The target is a bacterial DUF6285 domain-containing protein: MQDRPTIDELLEAVAGYLRDDVMPNTQGRLSFHARVSMNVIEMLRRELATMEEHLAREWDGLDHLLGVEPMPPKLAAVRDALVRRNEVLCERIRKGEADEGPWRLAVLSHLRRVTLDKLEVSNPALAAEYRETGQG

The starting binder is a nanobody (VHH) of 119 residues: ELQLVESGGGLVQAGGSLTVSCAASGFLFRFSGMGWSRQAPGKERELVAAIASDGTTEYADTVKGRFTISRDNAKNTLYLQMNSLKPEDTAMYYCAKGLLDDPDNVLYWGQGTQVTVSG

Predicted complex (target, then binder):
Amino acid sequence: MQDRPTIDELLEAVAGYLRDDVMPNTQGRLSFHARVSMNVIEMLRRELATMEEHLAREWDGLDHLLGVEPMPPKLAAVRDALVRRNEVLCERIRKGEADEGPWRLAVLSHLRRVTLDKLEVSNPALAAEYRETGQG
Amino acid sequence: ELQLVESGGGLVQAGGSLTVSCAASGFLFRFSGMGWSRQAPGKERELVAAIASDGTTEYADTVKGRFTISRDNAKNTLYLQMNSLKPEDTAMYYCAKGLLDDPDNVLYWGQGTQVTVSG
Repeated sequence: MQDRPTIDELLEAVAGYLRDDVMPNTQGRLSFHARVSMNVIEMLRRELATMEEHLAREWDGLDHLLGVEPMPPKLAAVRDALVRRNEVLCERIRKGEADEGPWRLAVLSHLRRVTLDKLEVSNPALAAEYRETGQG
Repeated sequence: ELQLVESGGGLVQAGGSLTVSCAASGFLFRFSGMGWSRQAPGKERELVAAIASDGTTEYADTVKGRFTISRDNAKNTLYLQMNSLKPEDTAMYYCAKGLLDDPDNVLYWGQGTQVTVSG
């Protein structure tokens, strides 16, 4: 049974307070900082909601580019392994292995997906715009 | 350890039914596209059925209406229910993990389970 309220429900409550109570009852610098704080909380909510899916997509893309590895069972180990695997990818790119050919196309497709996933967390309006221009 | 382990194969009479299953580990199963392919002796491996992470399914014309693919994300298990079996369905059946939800881009295969349809 999941604990209640969840982390997302707690973040939603604080974001709602900032949006519905603080922002409309303040002006100037205070209202501006309330808006910024609310936007940061909403970004954290998006990160929590999408983190596993984004990790799975990045891992699968690296499996396609670099070879299959079992994903570690713990998040911290997954993050450490992603750093290592991305360093391997970067080194192969520096050596010119992505300068042309099918592997180049696979690398660009992978990097586009990872970039869009990061934008969905940080700037969802821009992510939606990129999907429209890149989706034929 | 990354594994796809098929089970449930065996000998069955024509017109009969059989369910094969695939236990998966070493990746986030619920976000992965999965599928079943088969290979009869002397033939190329062919896609039989695929299921996306959202549950959307796709079937080869030769099995449509007779076979049902399903997944249990809580158990990390993929299933293929095969009904109205024909001798032509005799093959080694392989569980497959796709790149994202793309059944045409398989990252990893299992070892397979033999299905033999007699009569």

The site combines a helical stretch of the target, rich in acidic residues such as E52, E53, D60 and D63, with a loop that includes V68, P70 and M71. Numbering is sequential along each chain and follows no antibody scheme. All structures and binding effects described here are computed; none has been measured.

In the starting binder's CDR1 loop, L28 and F31 lie against the target around E52 and A56, R30 forms a salt bridge with target E52, and G26 makes a backbone-to-backbone hydrogen bond with target M71. In CDR3, K97 pairs with target D60, L99 and L107 cover target D60 and H64, and L100 meets target R57 and R113. Framework residue L2 rests on target V68 and P70.

Each mutant is made from, and compared with, the parent sequence, meaning the best design so far. All mutations are in the binder.

## Mutant 1: F31N

What happens when a small amide replaces this CDR1 ring?

Result: F31N is expected to reduce affinity greatly. The phenylalanine lies across target E52, E53 and A56, whereas the mutant has no reliable modelled pose. Glutamates have nonpolar carbons beneath their charged tips, and asparagine is probably too small and polar to cover them.

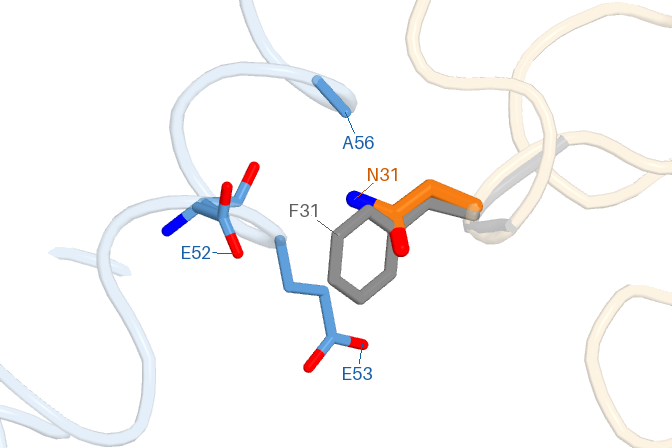
F31N laid onto the parent's pose, with the old side chain in gray, the new one in orange and target E52, E53 and A56 in blue. The close-ups each come from a single predicted structure, whose polar contacts are dashed; the text follows the consensus of the predictions, so the two can differ.

## Mutant 2: R30N+L99I

How does removing a CDR1 charge combine with reshaping a CDR3 leucine?

Result: R30N+L99I gives a large predicted loss. In the parent sequence, R30 pairs with target E52 and L99 touches target D60 and H64; the mutant cannot be placed with confidence. Either the missing charge or isoleucine's branching near the backbone could be responsible, and their effects cannot be separated.

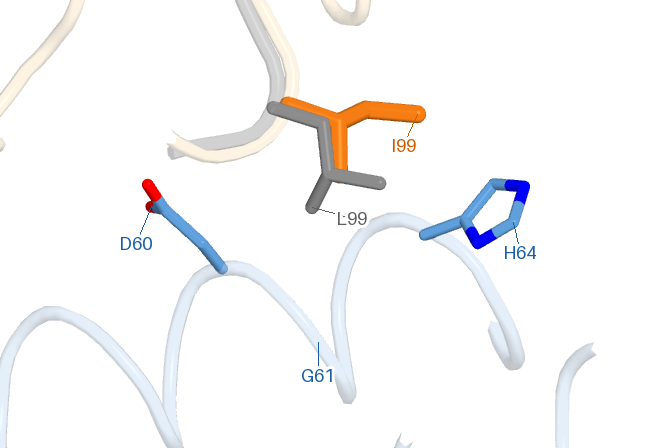
The L99I mutation beside target D60, G61 and H64.

## Mutant 3: L107M

What does a different hydrophobic side chain do at this CDR3 position?

Result: A large loss is predicted for L107M. Leucine sits against target D60, D63 and H64, but no dependable binding arrangement emerges with methionine. Hydrophobicity alone seems insufficient, and leucine's compact, branched shape may matter.

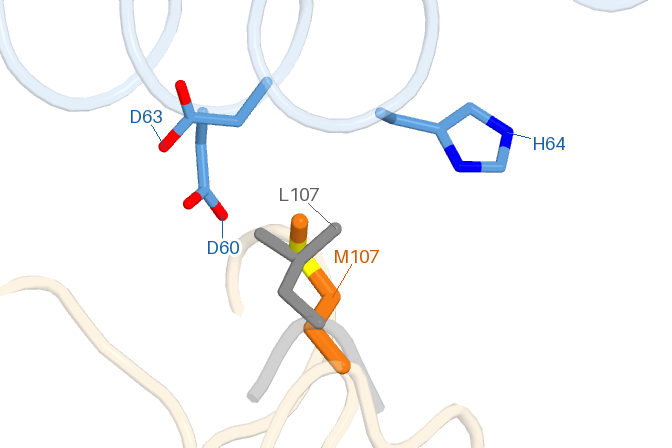
L107M with target D60, D63 and H64.

## Mutant 4: F31Q+K97R

What follows from pairing glutamine in CDR1 with arginine in CDR3?

Result: F31Q+K97R is expected to reduce affinity sharply. It removes the ring that covers target E52, E53 and A56 and reshapes the salt-bridge partner of target D60, leaving the pose uncertain. Losing the ring may be enough, as F31N suggests, but the effect of K97R alone is unknown.

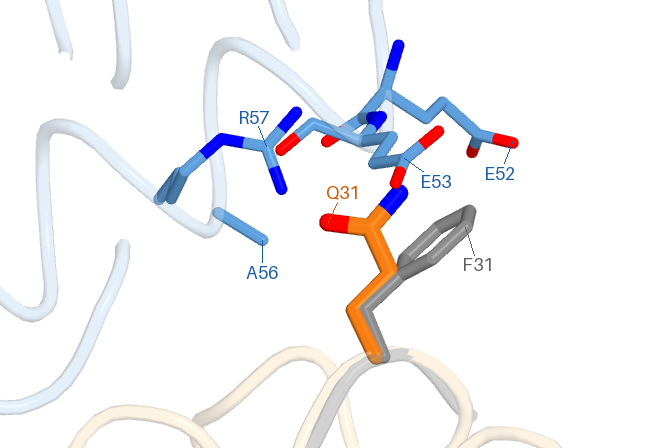
F31Q laid onto the parent's pose, near target E52, E53, A56 and R57.

## Mutant 5: L107N

How does a polar residue of roughly leucine's size fare?

Result: L107N brings a predicted loss. Leucine's packing against target D60, D63 and H64 gives way to a complex with no well-defined pose. Asparagine branches at the same point as leucine, so the result suggests that nonpolar character matters alongside shape.

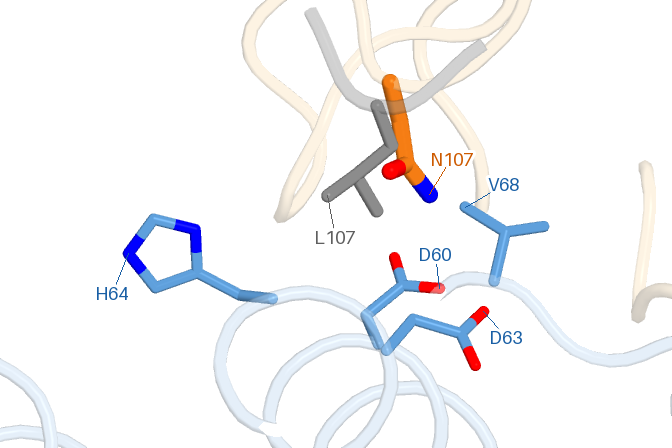
L107N among target D60, D63, H64 and V68.

## Mutant 6: F31K

What is the effect of a positive charge facing the target's glutamates?

Result: For F31K, the predicted loss is large. Lysine could in principle pair with target E52 or E53, which the phenylalanine touches, yet no convincing pose is found. Complementary charge apparently cannot replace the broad face of a ring.

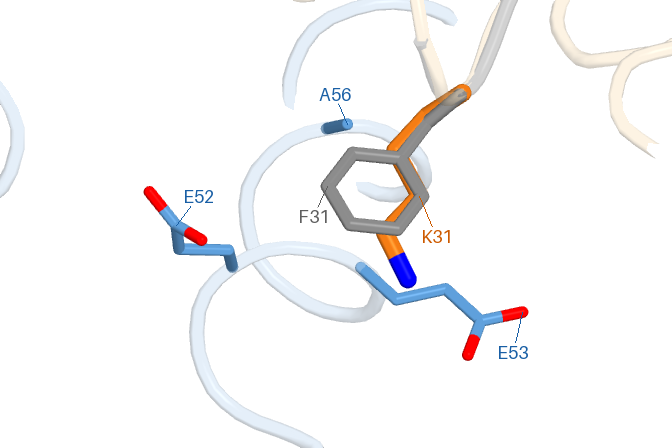
F31K laid onto the parent's pose, facing target E52, E53 and A56.

## Mutant 7: N105S

What happens when a polar residue at the edge of the interface is shortened?

Result: N105S is expected to reduce affinity. Binder N105 only grazes target H64, yet the serine mutant lacks a trustworthy pose. So light a contact does not explain the loss; an effect on the shape of CDR3 is one possibility.

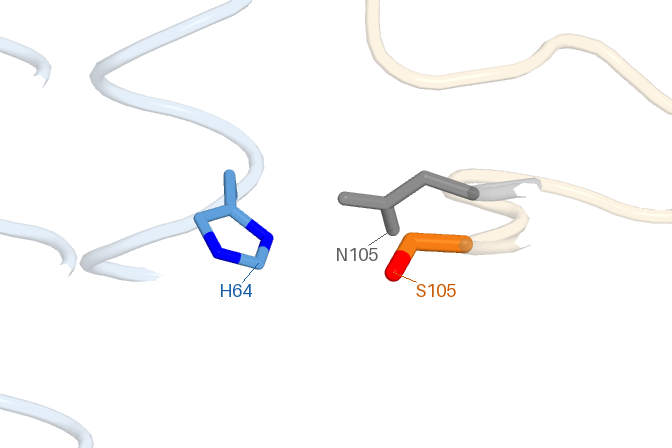
N105S next to target H64.

## Mutant 8: F27L

How does the binder respond when leucine replaces this CDR1 phenylalanine?

Result: F27L is expected to enhance affinity, and this mutant becomes the parent sequence. Phenylalanine scarcely reaches target M71, whereas leucine settles against target K74 and L75. The backbone of binder L100 also gains a hydrogen bond to target D60, and binder Y108 meets target V68, while binder G26 loses its backbone bond to target M71. These scattered changes suggest that the smaller side chain lets the nanobody seat itself differently.

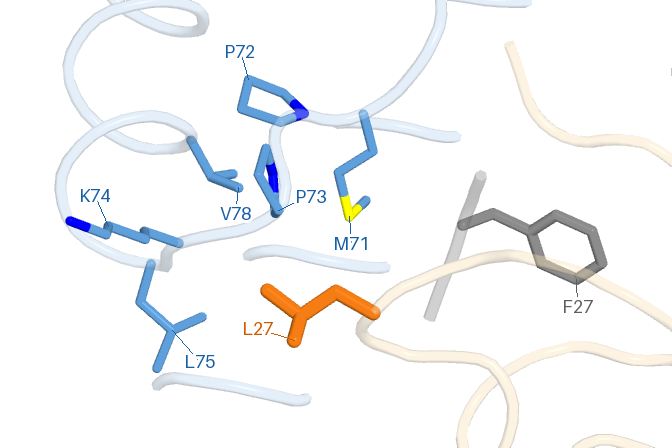
F27L with the old binder laid onto the new pose, near target M71, K74, L75 and V78.

## Mutant 9: F31Y+L99Y

What does placing tyrosine in both CDR1 and CDR3 do?

Result: F31Y+L99Y yields a predicted gain, and both mutations are carried forward. Binder Y31 keeps the ring's contacts with target E52, E53 and A56 and adds a hydrogen bond to E52. Binder Y99 still covers target D60 and H64 and now hydrogen-bonds to target R113. Elsewhere, binder Q3 reaches target P70, and binder R30 loses its salt bridge with target E52. Tyrosine plausibly suits these charged surfaces by offering packing and a hydroxyl together, but neither mutation can be credited alone.

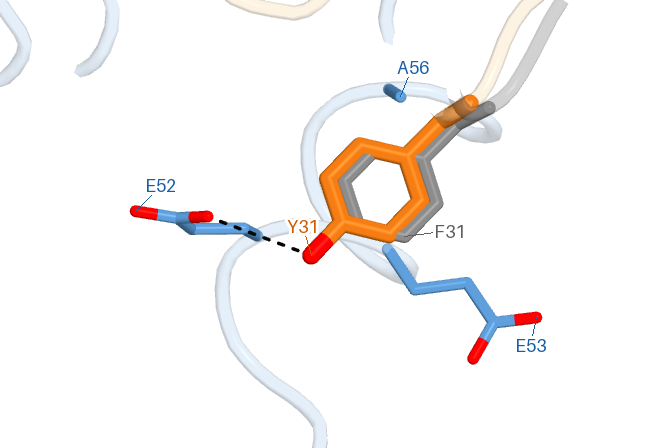
The F31Y mutation with target E52, E53 and A56.

## Mutant 10: L107K

How does lysine fare beside the target's aspartates?

Result: L107K is expected to reduce affinity substantially. Although leucine's neighbors on the target include acidic D60 and D63 as well as H64, the lysine mutant finds no reliable pose. Close fit appears to count for more here than opposite charge.

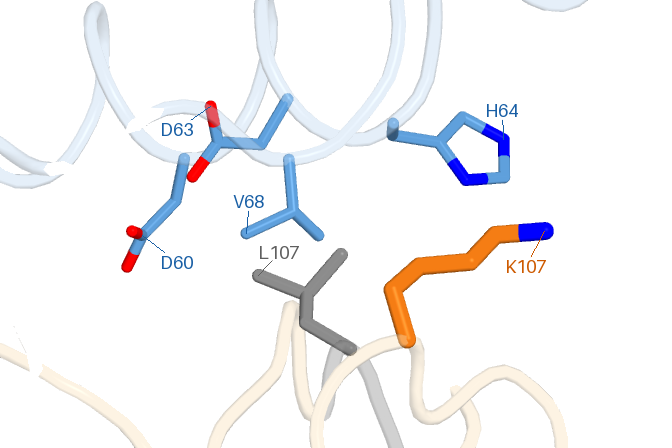
L107K near target D60, D63, H64 and V68.

## Mutant 11: L100F

What happens when a larger, aromatic side chain faces the target's arginines?

Result: A large predicted loss follows L100F. Phenylalanine still touches target R57 and R113, but the backbone hydrogen bond to target D60 gives way to simple packing. Binder Y99 loses its bond to target R113, and binder E1 and Q3 leave target P70. The extra bulk may push the binder out of position.

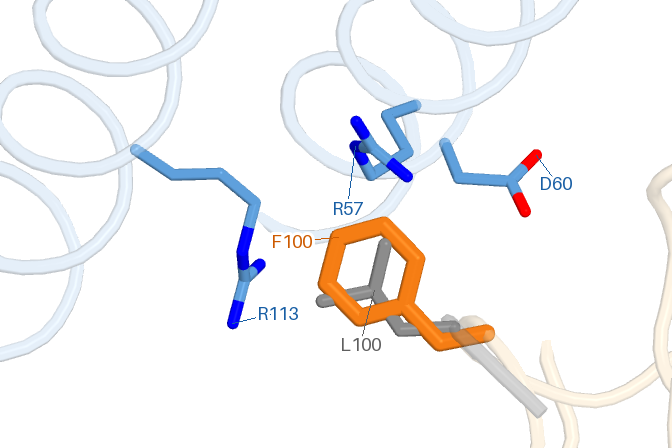
L100F with target R57, D60 and R113.

## Mutant 12: Y31R

How does arginine, with its flat, charged tip, compare with the CDR1 tyrosine?

Result: Y31R produces a large predicted loss. Tyrosine covers target E52, E53 and A56 and hydrogen-bonds to E52, while the arginine mutant cannot be confidently positioned. Together with the asparagine and lysine results, this points to a need for an aromatic ring.

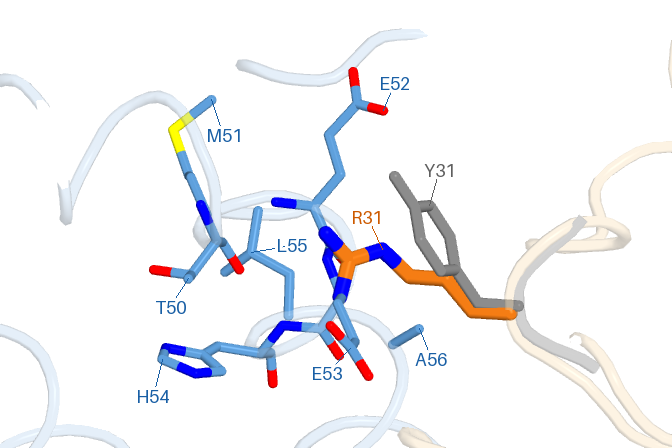
Y31R laid onto the parent's pose, alongside target residues T50 through A56.

## Mutant 13: G26L

What comes of adding a side chain at this CDR1 glycine?

Result: G26L is expected to enhance affinity and joins the parent sequence. Glycine has no stable target contact at this stage, whereas leucine rests against target M71. Binder E1 loses its contact with target P70, but covering the nonpolar methionine may more than compensate.

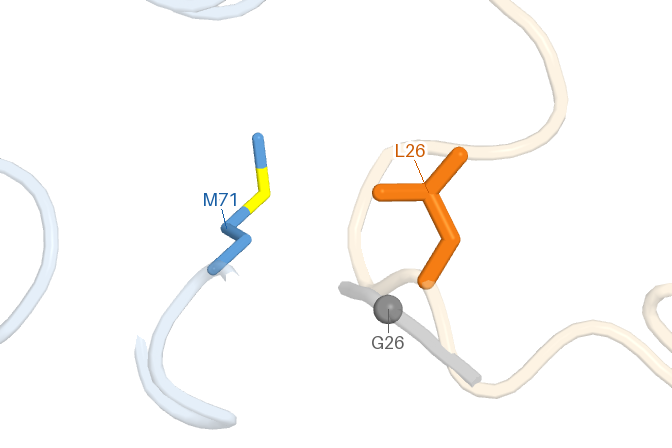
G26L beside target M71.

## Mutant 14: L27F

What does restoring the original phenylalanine do in the current parent sequence?

Result: L27F leaves predicted affinity about the same, so leucine stays. Leucine touches target P73, K74 and L75; phenylalanine keeps these and adds target M71 and V78, while binder L28 loses target L55. The earlier advantage of leucine seems to depend on the surrounding sequence, which has since changed.

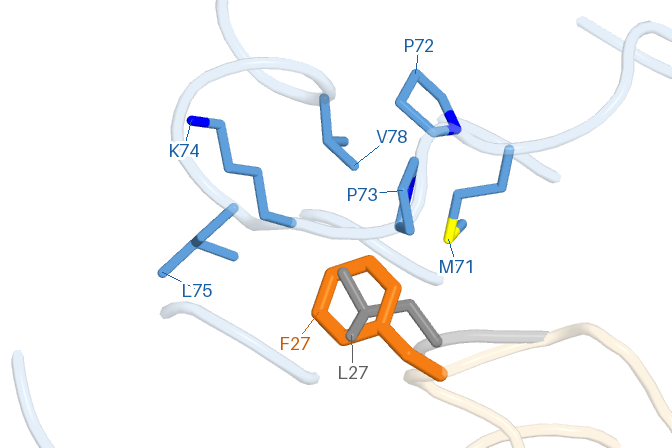
L27F with target M71, P73, K74, L75 and V78.

## Mutant 15: Y99R

How does arginine compare with the CDR3 tyrosine?

Result: Little change in affinity is predicted for Y99R, and the parent sequence keeps tyrosine. Arginine preserves the packing against target D60 and H64 without the hydrogen bond to target R113. Binder L26 also loses target M71, binder Y31 its bond to target E52, and binder L100 its contact with target R113. Attraction to the acidic surface might offset these losses, although no salt bridge is modelled for the arginine.

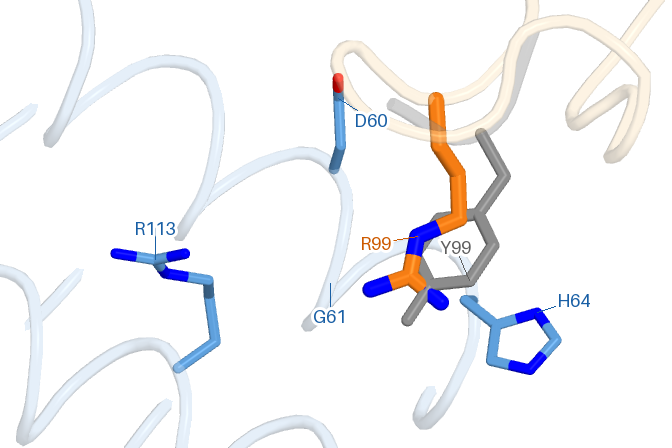
Y99R among target D60, G61, H64 and R113.

## Mutant 16: L27N

What is the effect of an amide facing the target's loop?

Result: L27N is expected to reduce affinity. Asparagine hydrogen-bonds to the backbone of target M71 and P72 and touches M71 and P73, but gives up leucine's contacts with target K74 and L75. Binder L26 also separates from target M71. The new bonds probably fail to repay the lost packing and the cost of stripping water from the amide.

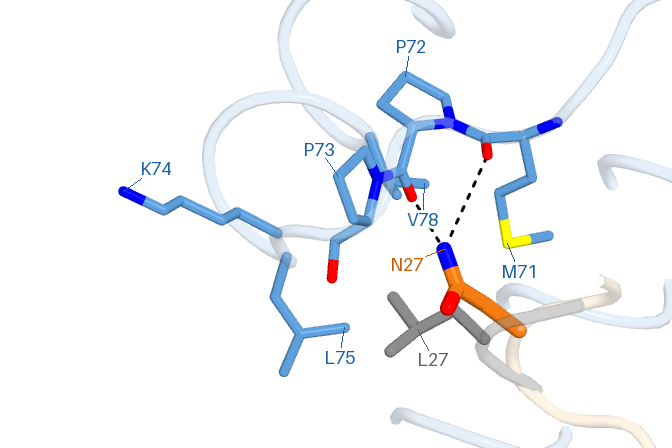
L27N near target M71, P72, P73, K74 and L75.

## Mutant 17: Y99G

What happens when this CDR3 side chain is removed altogether?

Result: Y99G leads to a predicted loss. Glycine retains none of tyrosine's steady contacts with target D60, H64 and R113. Binder L26, Y31 and L100 lose the same interactions as in Y99R, which was tolerated. That comparison implicates the missing packing against target D60 and H64, though glycine's flexibility may contribute.

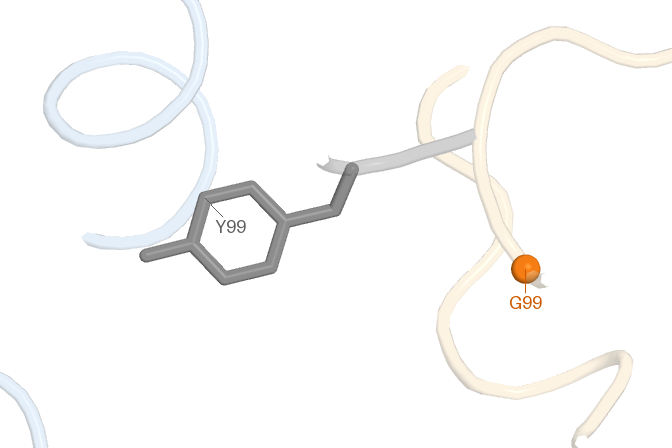
Y99G with the old binder laid onto the new pose and no target residue close enough to be drawn.

## Mutant 18: L107N

How does this asparagine behave now that the parent sequence has changed?

Result: This time L107N carries a large predicted loss. Where leucine fits against target D60, D63 and H64, asparagine only brushes those residues and target V68. Binder L26 also loses target M71. As before, a polar group seems a poor substitute for leucine's nonpolar surface.

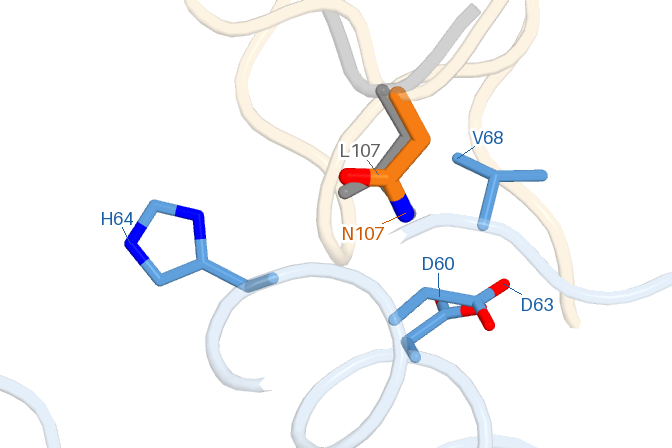
L107N with target D60, D63, H64 and V68.

## The best design and what the target favors

The best design overall carries G26L+F27L+F31Y+L99Y: ELQLVESGGGLVQAGGSLTVSCAASLLLFRYSGMGWSRQAPGKERELVAAIASDGTTEYADTVKGRFTISRDNAKNTLYLQMNSLKPEDTAMYYCAKGYLDDPDNVLYWGQGTQVTVSG

It is expected to enhance affinity greatly relative to the starting binder, and its interface is modelled with moderate confidence.

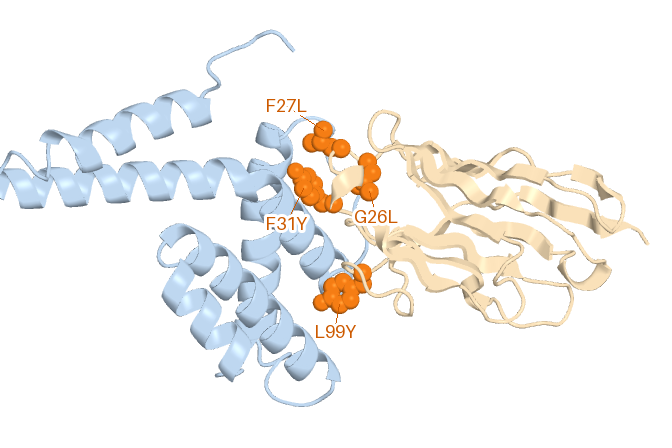
The whole final complex, with the target in pale blue, the binder in pale orange and the side chains that differ from the start as orange spheres.

In the binder's CDR1, the predictions favor an aromatic ring at position 31 over target E52, E53 and A56, with tyrosine also offering a hydrogen bond. They favor hydrophobic residues toward the target's loop: leucine at 26 against target M71, and leucine or phenylalanine at 27 against target P73, K74 and L75. Binder L28 spans the helix and loop but was never varied.

In CDR3, they favor a long side chain, tyrosine or arginine, at 99 over target D60 and H64, and leucine at both 100 and 107. Binder N105 is preferred to serine. Binder K97 retains its salt bridge with target D60, although it was never changed alone.

The predictions argue against removing the ring at binder position 31, and against asparagine at 27, glycine at 99, phenylalanine at 100, or methionine or asparagine at 107. Positive charges at 31 or 107 also bring large predicted losses: acidic as this site is, it appears to favor side chains that fit closely against it, with hydrogen bonds added where that packing is preserved.